# Side-chain changes in a minibinder against an endodeoxyribonuclease

The starting design is a 67-residue, three-helix minibinder, modelled against a largely helical surface of an endodeoxyribonuclease.

Target sequence: MILELKIETQLVNWNEIAKMCWSSDKNKYGRTKKRQQLFIKHEIRNQIDVENYFGANNTTVYYEWHTSTHLDLGNMTAGEKFLADSINELELWDDDRYIQEIKHKRVVDKENYVIVRIKGAKKK

Starting binder: GETPAERRARRPQHGQQIRALNRIVQAQVDEQEARYERGEITKEELDRIEDALWDGFDRQAAEIEAN

Binder helices 2 and 3 cover most of the site. In the middle, their Ile18, Asn22, Trp54, Phe57, Asp58 and Ala61 gather around the target's Leu38, Phe39 and His42, while binder Arg19 reaches target Glu8 and Glu43. At one end, acidic binder residues face the target's basic Lys28, Arg31 and Lys34. At the other, arginines from helix 1 and the following loop pair with target Asp49.

All structures and binding effects described here come from computer modelling, with no laboratory measurement. Each candidate is made from the running best and compared with it.

## D58T

Replacing Asp58 in binder helix 3 with threonine is predicted to be damaging. The aspartate lies against target Leu38 and hydrogen-bonds to target His42, whereas the mutant cannot be placed reliably. Threonine may be too short to keep that bond, and its branched side chain is less comfortable in a helix.

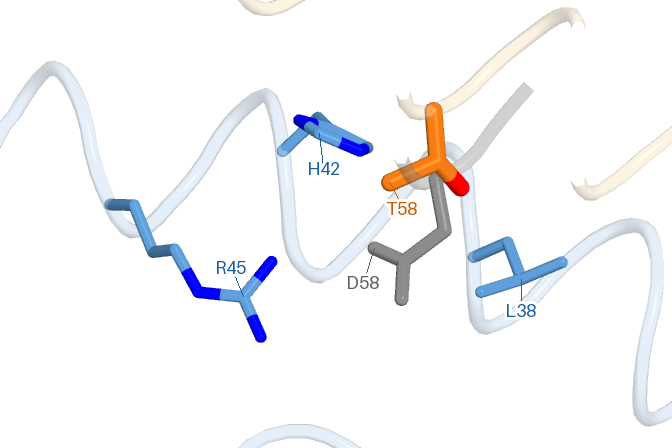
D58T beside target Leu38, His42 and Arg45, with the old side chain in gray, the new one in orange and target residues in blue. Only one of the repeated predictions is pictured each time, with dashes for its possible hydrogen bonds; the description keeps to bonds found in a majority of the models.

## D58P

Proline at the same position is also predicted to be damaging. No dependable binding geometry emerges. Proline cannot replace the side-chain hydrogen bond to target His42, and its missing backbone NH probably disturbs helix 3 as well.

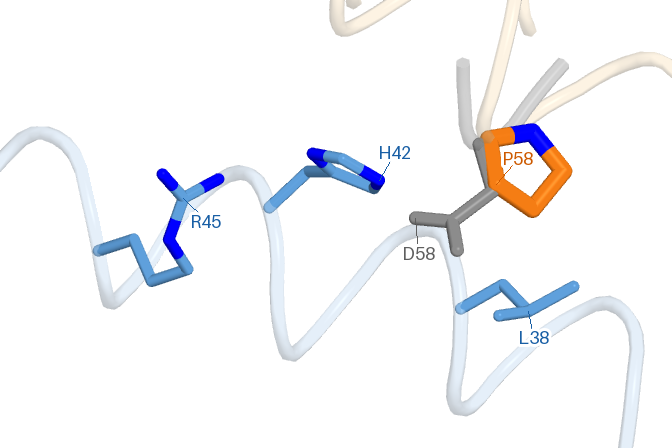
D58P with target Leu38, His42 and Arg45.

## D51K

The charge reversal D51K, in helix 3, is predicted to be tolerated, with no real change. Asp51 forms a salt bridge with target Lys34. With lysine the binder sits differently, and the new side chain touches target Asp25 while approaching the like charge of target Arg31. The original bridge seems dispensable, but the mutation is not kept.

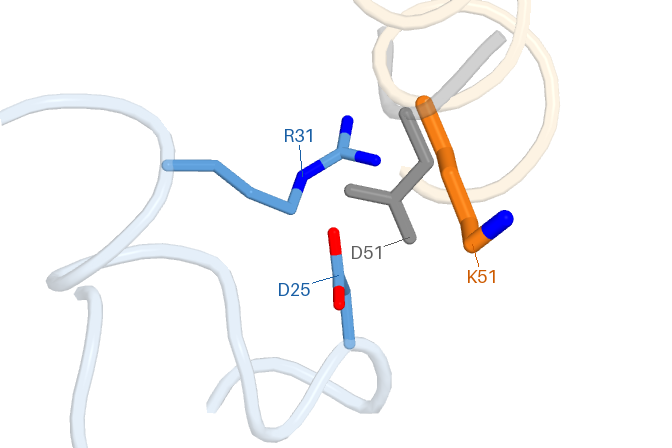
D51K near target Asp25 and Arg31, with the old binder superposed on the new pose.

## F57V

Shrinking binder Phe57 to valine is predicted to be damaging. From helix 3, the ring spans target Leu38, Phe39 and His42. The valine candidate has no trustworthy placement, plausibly because so small a side chain leaves this largely hydrophobic patch poorly covered.

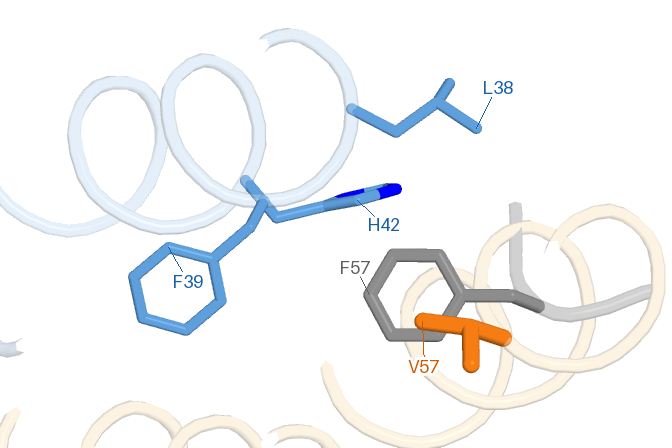
F57V opposite target Leu38, Phe39 and His42.

## D47W

Tryptophan in place of Asp47, in helix 3, is predicted to be tolerated, leaving the candidate about level with the running best. A hydrogen bond to target Asn27 and a salt bridge to target Arg31 give way to ring packing against both. Nearby, binder Lys43 trades its bridge to target Asp25 for a hydrogen bond to the backbone of target Ser24, and escapes the repulsion of Arg31. Gains and losses appear to cancel, and Asp47 stays.

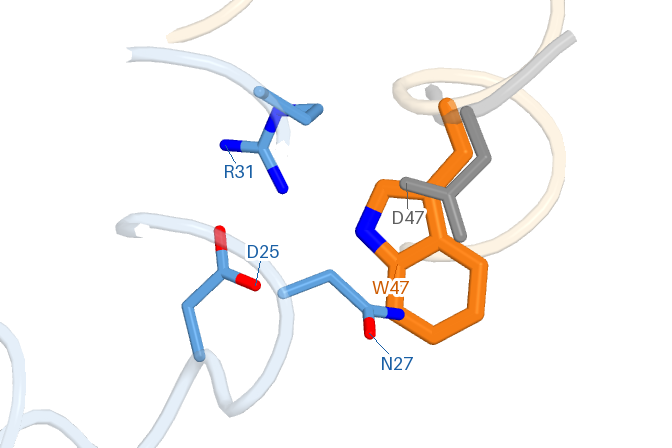
D47W among target Asp25, Asn27 and Arg31.

## D58F

Putting phenylalanine at binder position 58 is predicted to be damaging. The model finds no convincing complex. A large hydrophobic residue now fares poorly alongside threonine and proline, which suggests that the aspartate's polar interaction with target His42 matters more than simply covering target Leu38.

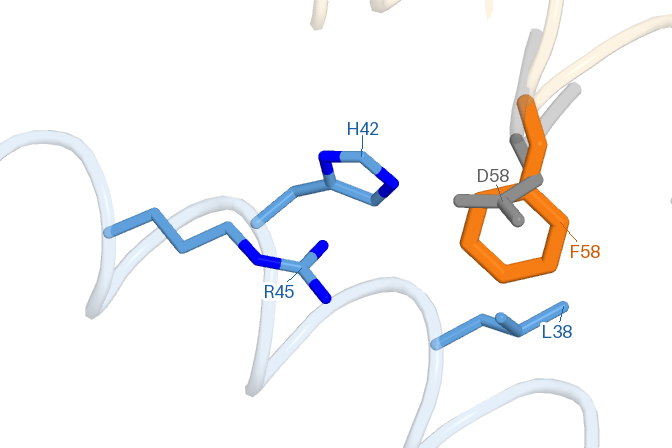
D58F laid onto the earlier design's pose, with target Leu38, His42 and Arg45.

## E65D

Shortening Glu65 to aspartate, near the end of helix 3, is predicted to be advantageous. Both acids hydrogen-bond to target His42 and Asn46, but the packing shifts from those two residues to target Arg45. Elsewhere, binder His14 now touches and hydrogen-bonds to target Asn46, and binder Asp58 gains a salt bridge to target Lys41. Removing a methylene may let this end of the binder settle closer. E65D is carried forward.

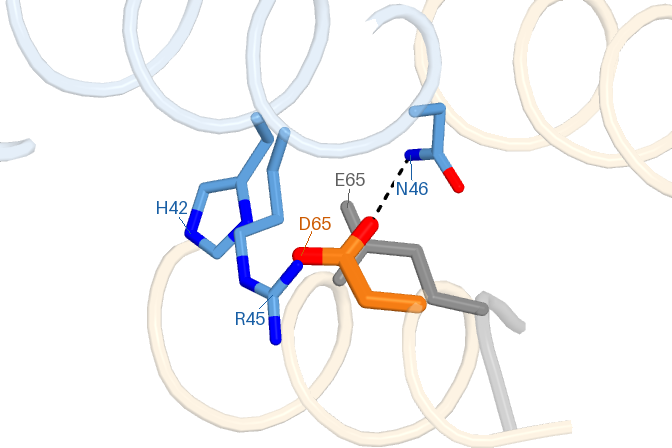
E65D with target His42, Arg45 and Asn46.

## R11F

In the loop after binder helix 1, R11F is predicted to be severely damaging. In the running best, Arg11 lies along target Asn46 and Gln47, hydrogen-bonds to their backbone and pairs with target Asp49. The mutant's position on the target is uncertain. A purely hydrophobic ring probably suits this polar edge badly.

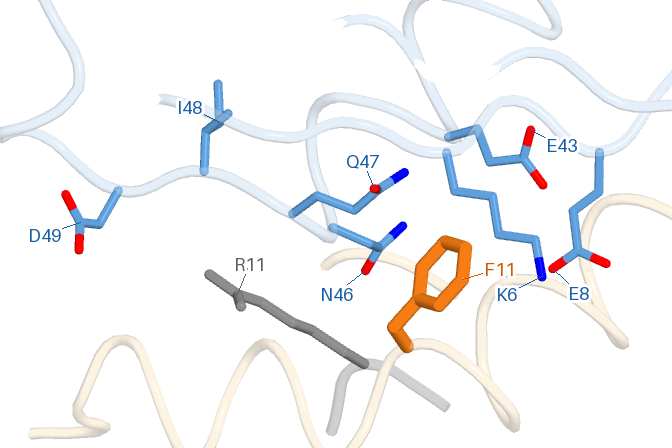
R11F and its target surroundings, including Asn46, Gln47, Ile48 and Asp49.

## R11H

Histidine at that same loop position is predicted to be advantageous. His11 keeps only a contact with target Asn46, giving up the arginine's backbone bonds and salt bridge. Helix 1 picks up contacts instead: Pro4 touches target Glu4, Arg8 forms a salt bridge with it, and Arg7 meets target Gln47. Meanwhile, binder His14 and Asp65 lose their hydrogen bonds to target Asn46, and binder Asp51 loses its bridge to target Lys34.

Loss of the arginine therefore cannot alone explain the phenylalanine result. A compact, polar ring may suit the edge while letting helix 1 adjust. The running best now carries R11H and E65D.

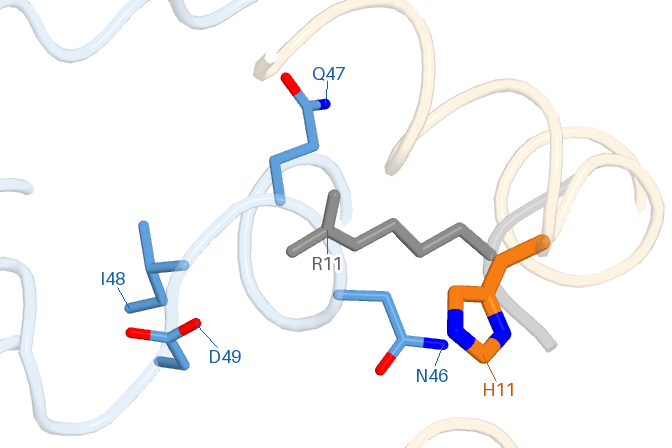
R11H beside target Asn46, Gln47, Ile48 and Asp49.

## A62L

Enlarging Ala62 in helix 3 to leucine is predicted to be damaging. Alanine only grazes target His42, whereas leucine rests against it, and binder Arg7 gains a contact with target Asn46. These added contacts do not explain the decline, though crowding around His42 is one possibility.

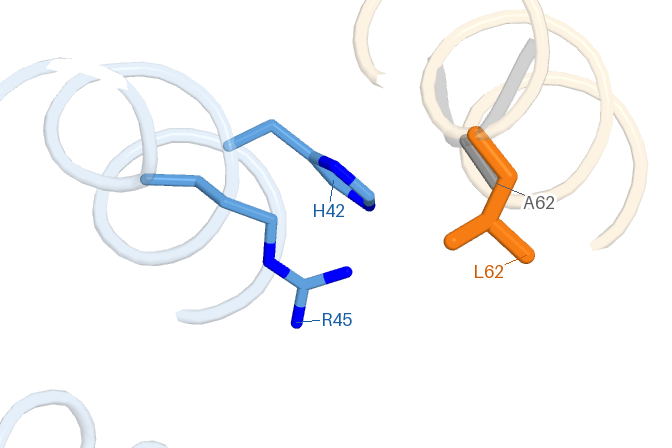
A62L next to target His42 and Arg45.

## E2L

At the binder's N-terminal loop, E2L is predicted to be tolerated, making little difference. Neither side chain engages the target consistently, which probably accounts for the indifference. Binder Arg8 loses its bridge to target Glu4 and its contact with target Lys6 at no evident cost. Glu2 is retained.

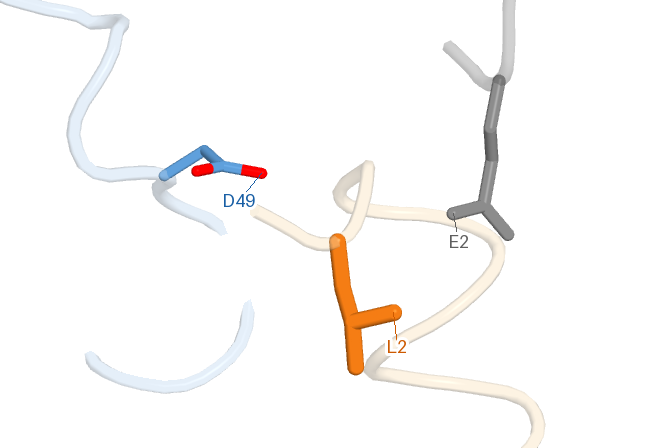
E2L with target Asp49, the old binder overlaid on the new pose.

## D65T

Exchanging binder Asp65 for threonine is predicted to be strongly damaging. The aspartate hydrogen-bonds to target His42 and nestles against it and target Arg45, while threonine merely brushes target Asn46. Binder His11 and His14 also lose touch with Asn46, and the bridge from binder Asp58 to target Lys41 disappears.

Farther along, binder Gln26 gains a hydrogen bond to target Arg35 and binder Asp51 regains its bridge to target Lys34, but these do not compensate. The carboxylate at position 65 appears to hold a whole neighbourhood in place.

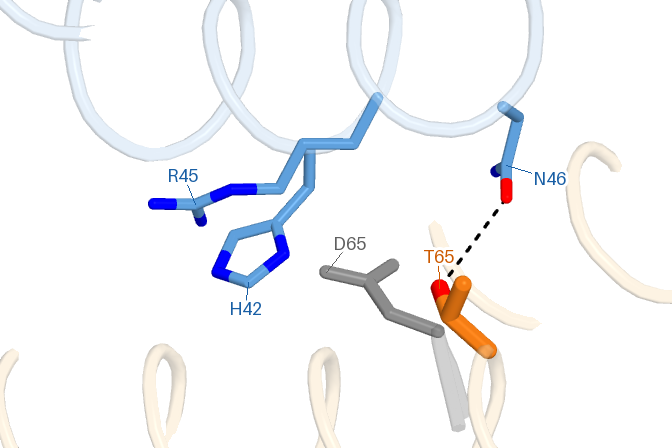
D65T facing target His42, Arg45 and Asn46.

## R19K

The mutation R19K, in helix 2, is predicted to be highly damaging. Arg19 lies against target Phe39 and Glu8 and forms salt bridges with target Glu8 and Glu43. Lysine keeps the charge, yet yields no reliable complex. The likely difference is the flat, forked guanidinium group, which can engage both acids beside an aromatic ring in a way that a single amine cannot easily match.

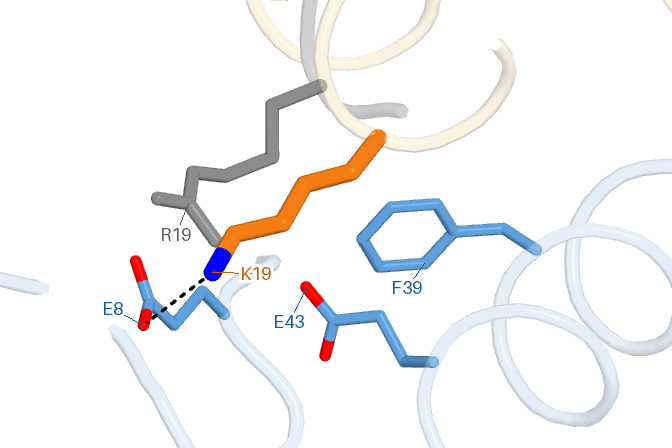
R19K with target Glu8, Phe39 and Glu43.

## I18Q and R19I

Together, the helix 2 mutations I18Q and R19I are predicted to be severely damaging. Ile18 normally covers target Phe39 and His42, next to the salt bridges made by binder Arg19. The pair puts a polar group on the aromatic patch and a hydrophobic one by the acids, and the model cannot settle on a placement. Either mismatch could be responsible, although R19K shows that losing the arginine can be very costly by itself.

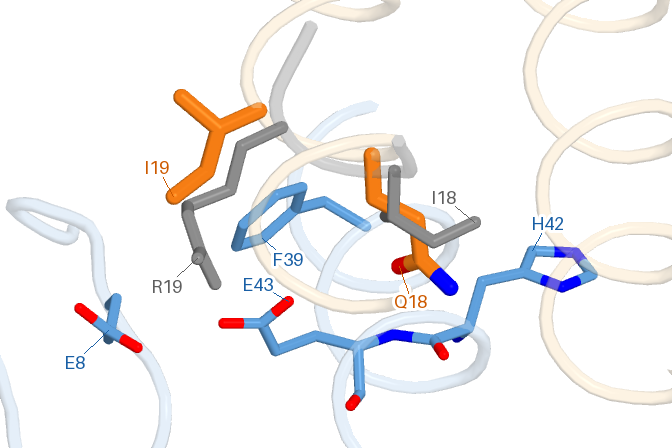
I18Q and R19I laid onto the earlier design's pose, with target Glu8, Phe39, His42 and Glu43.

## A61T

Threonine in place of Ala61, in helix 3, is predicted to be very damaging. The alanine methyl sits directly against target His42, and the mutant has no well-defined bound position. There is probably too little room here for a branched side chain.

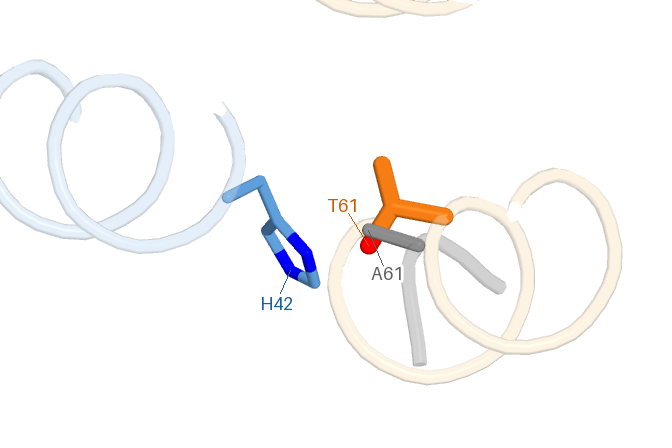
A61T against target His42.

## R7W

In helix 1, R7W is predicted to be strongly damaging. Arg7 contacts target Gln47, whereas the tryptophan lies against target His42 and Arg45 in a different binding arrangement. The large ring may compete for a surface that binder helix 3 otherwise occupies.

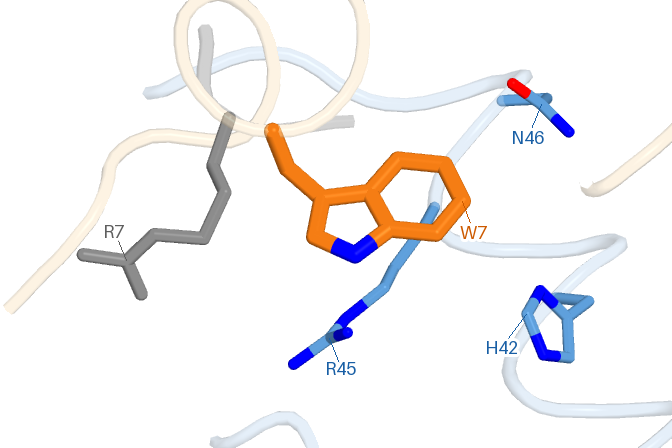
R7W near target His42, Arg45 and Asn46, with the old binder superposed on the new pose.

## D65S

Serine at binder position 65 is predicted to be damaging. It hydrogen-bonds to target Asn46 but abandons the aspartate's contacts with target His42 and Arg45. As with threonine, binder His11 and His14 leave Asn46 and binder Asp58 loses target Lys41, while binder Gln26 gains a bond to target Arg35. A hydroxyl again seems a poor substitute for the carboxylate. The penalty is smaller than for threonine, perhaps because serine is unbranched.

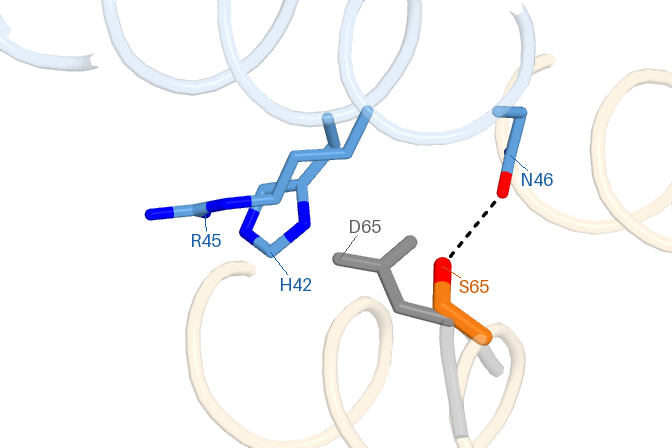
D65S beside target His42, Arg45 and Asn46.

## D51N and A62E

Combining D51N and A62E in helix 3 is predicted to be highly damaging. In the running best, Asp51 only skims target Arg31 and Lys34, and Ala62 hardly reaches target His42. Such light contacts do not explain why the candidate lacks a credible placement. The earlier tolerance of D51K and cost of A62L cast suspicion on position 62, but neither of the present mutations is tested alone.

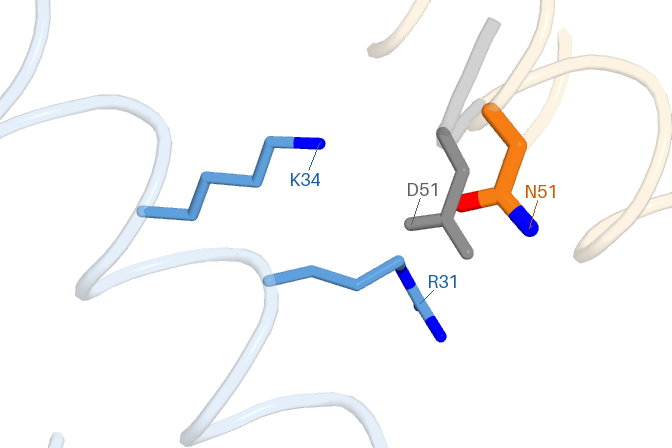
D51N with target Arg31 and Lys34.

## D47Y and W54Q

The helix 3 pair D47Y and W54Q is predicted to be advantageous. Asp47 bonds to target Asn27 and Arg31 but sits near the like charge of target Asp25. Tyr47 lies against all three, hydrogen-bonding to Asp25 and Asn27 and making a backbone hydrogen bond with Arg31. At position 54, tryptophan by now contacts only target Arg35, whereas glutamine fits along target Lys34, Arg35 and Leu38.

Target Arg35 also gains a contact with binder Val29 and a salt bridge with binder Glu50, and binder Arg7 reaches target Asn46. The bridges from binder Arg8 to target Glu4 and from binder Lys43 to target Asp25 are lost. Tyrosine may combine the packing seen in D47W with hydrogen bonds that tryptophan does not make there, but the benefit cannot be assigned to either mutation separately. Both are kept.

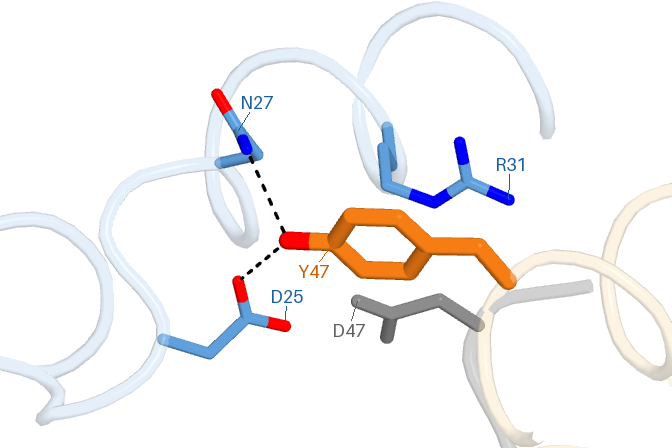
D47Y among target Asp25, Asn27 and Arg31.

## The design with R11H, D47Y, W54Q and E65D

The best design overall carries these four mutations. Its interface is modelled with confidence, and it is predicted to be far better than the start.

Final binder: GETPAERRARHPQHGQQIRALNRIVQAQVDEQEARYERGEITKEELYRIEDALQDGFDRQAAEIDAN

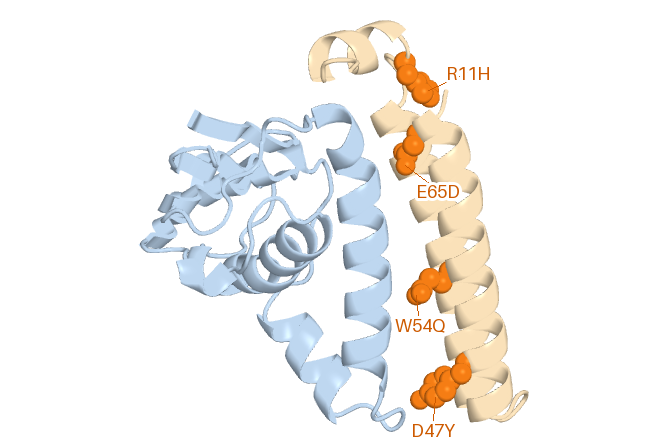
The whole final complex, with the target in pale blue, the binder in pale orange and side chains that differ from the start as orange spheres.

## What this target wants from a binder

The predictions favor a closely fitted centre over target Leu38, Phe39 and His42. On the binder, that means a large hydrophobic ring at 57, aspartate at 58 and small alanines at 61 and 62. Hydrophobic Ile18 belongs to the same patch, though it is never changed alone. Two charged binder residues flank this centre: Arg19, which spans target Glu8 and Glu43, and Asp65, whose short acidic side chain meets target His42 and Arg45.

The edges allow more variation. The predictions favor histidine at binder position 11, and Tyr47 together with Gln54 along the target stretch from Asp25 to Leu38, where binder Glu50 and Asp51 supply negative charge opposite the target's arginines. Binder positions 2 and 51 each accept a very different residue without benefit.

The changes to avoid, on these predictions, are added bulk at binder positions 61 and 62, a smaller residue at 57, loss of the carboxylate at 58 or 65, and large hydrophobic rings at 7 or 11. Similar chemistry is no guarantee of a similar result: lysine does not stand in for binder Arg19, and aspartate is preferred to glutamate at 65, so reach and shape appear to matter alongside charge.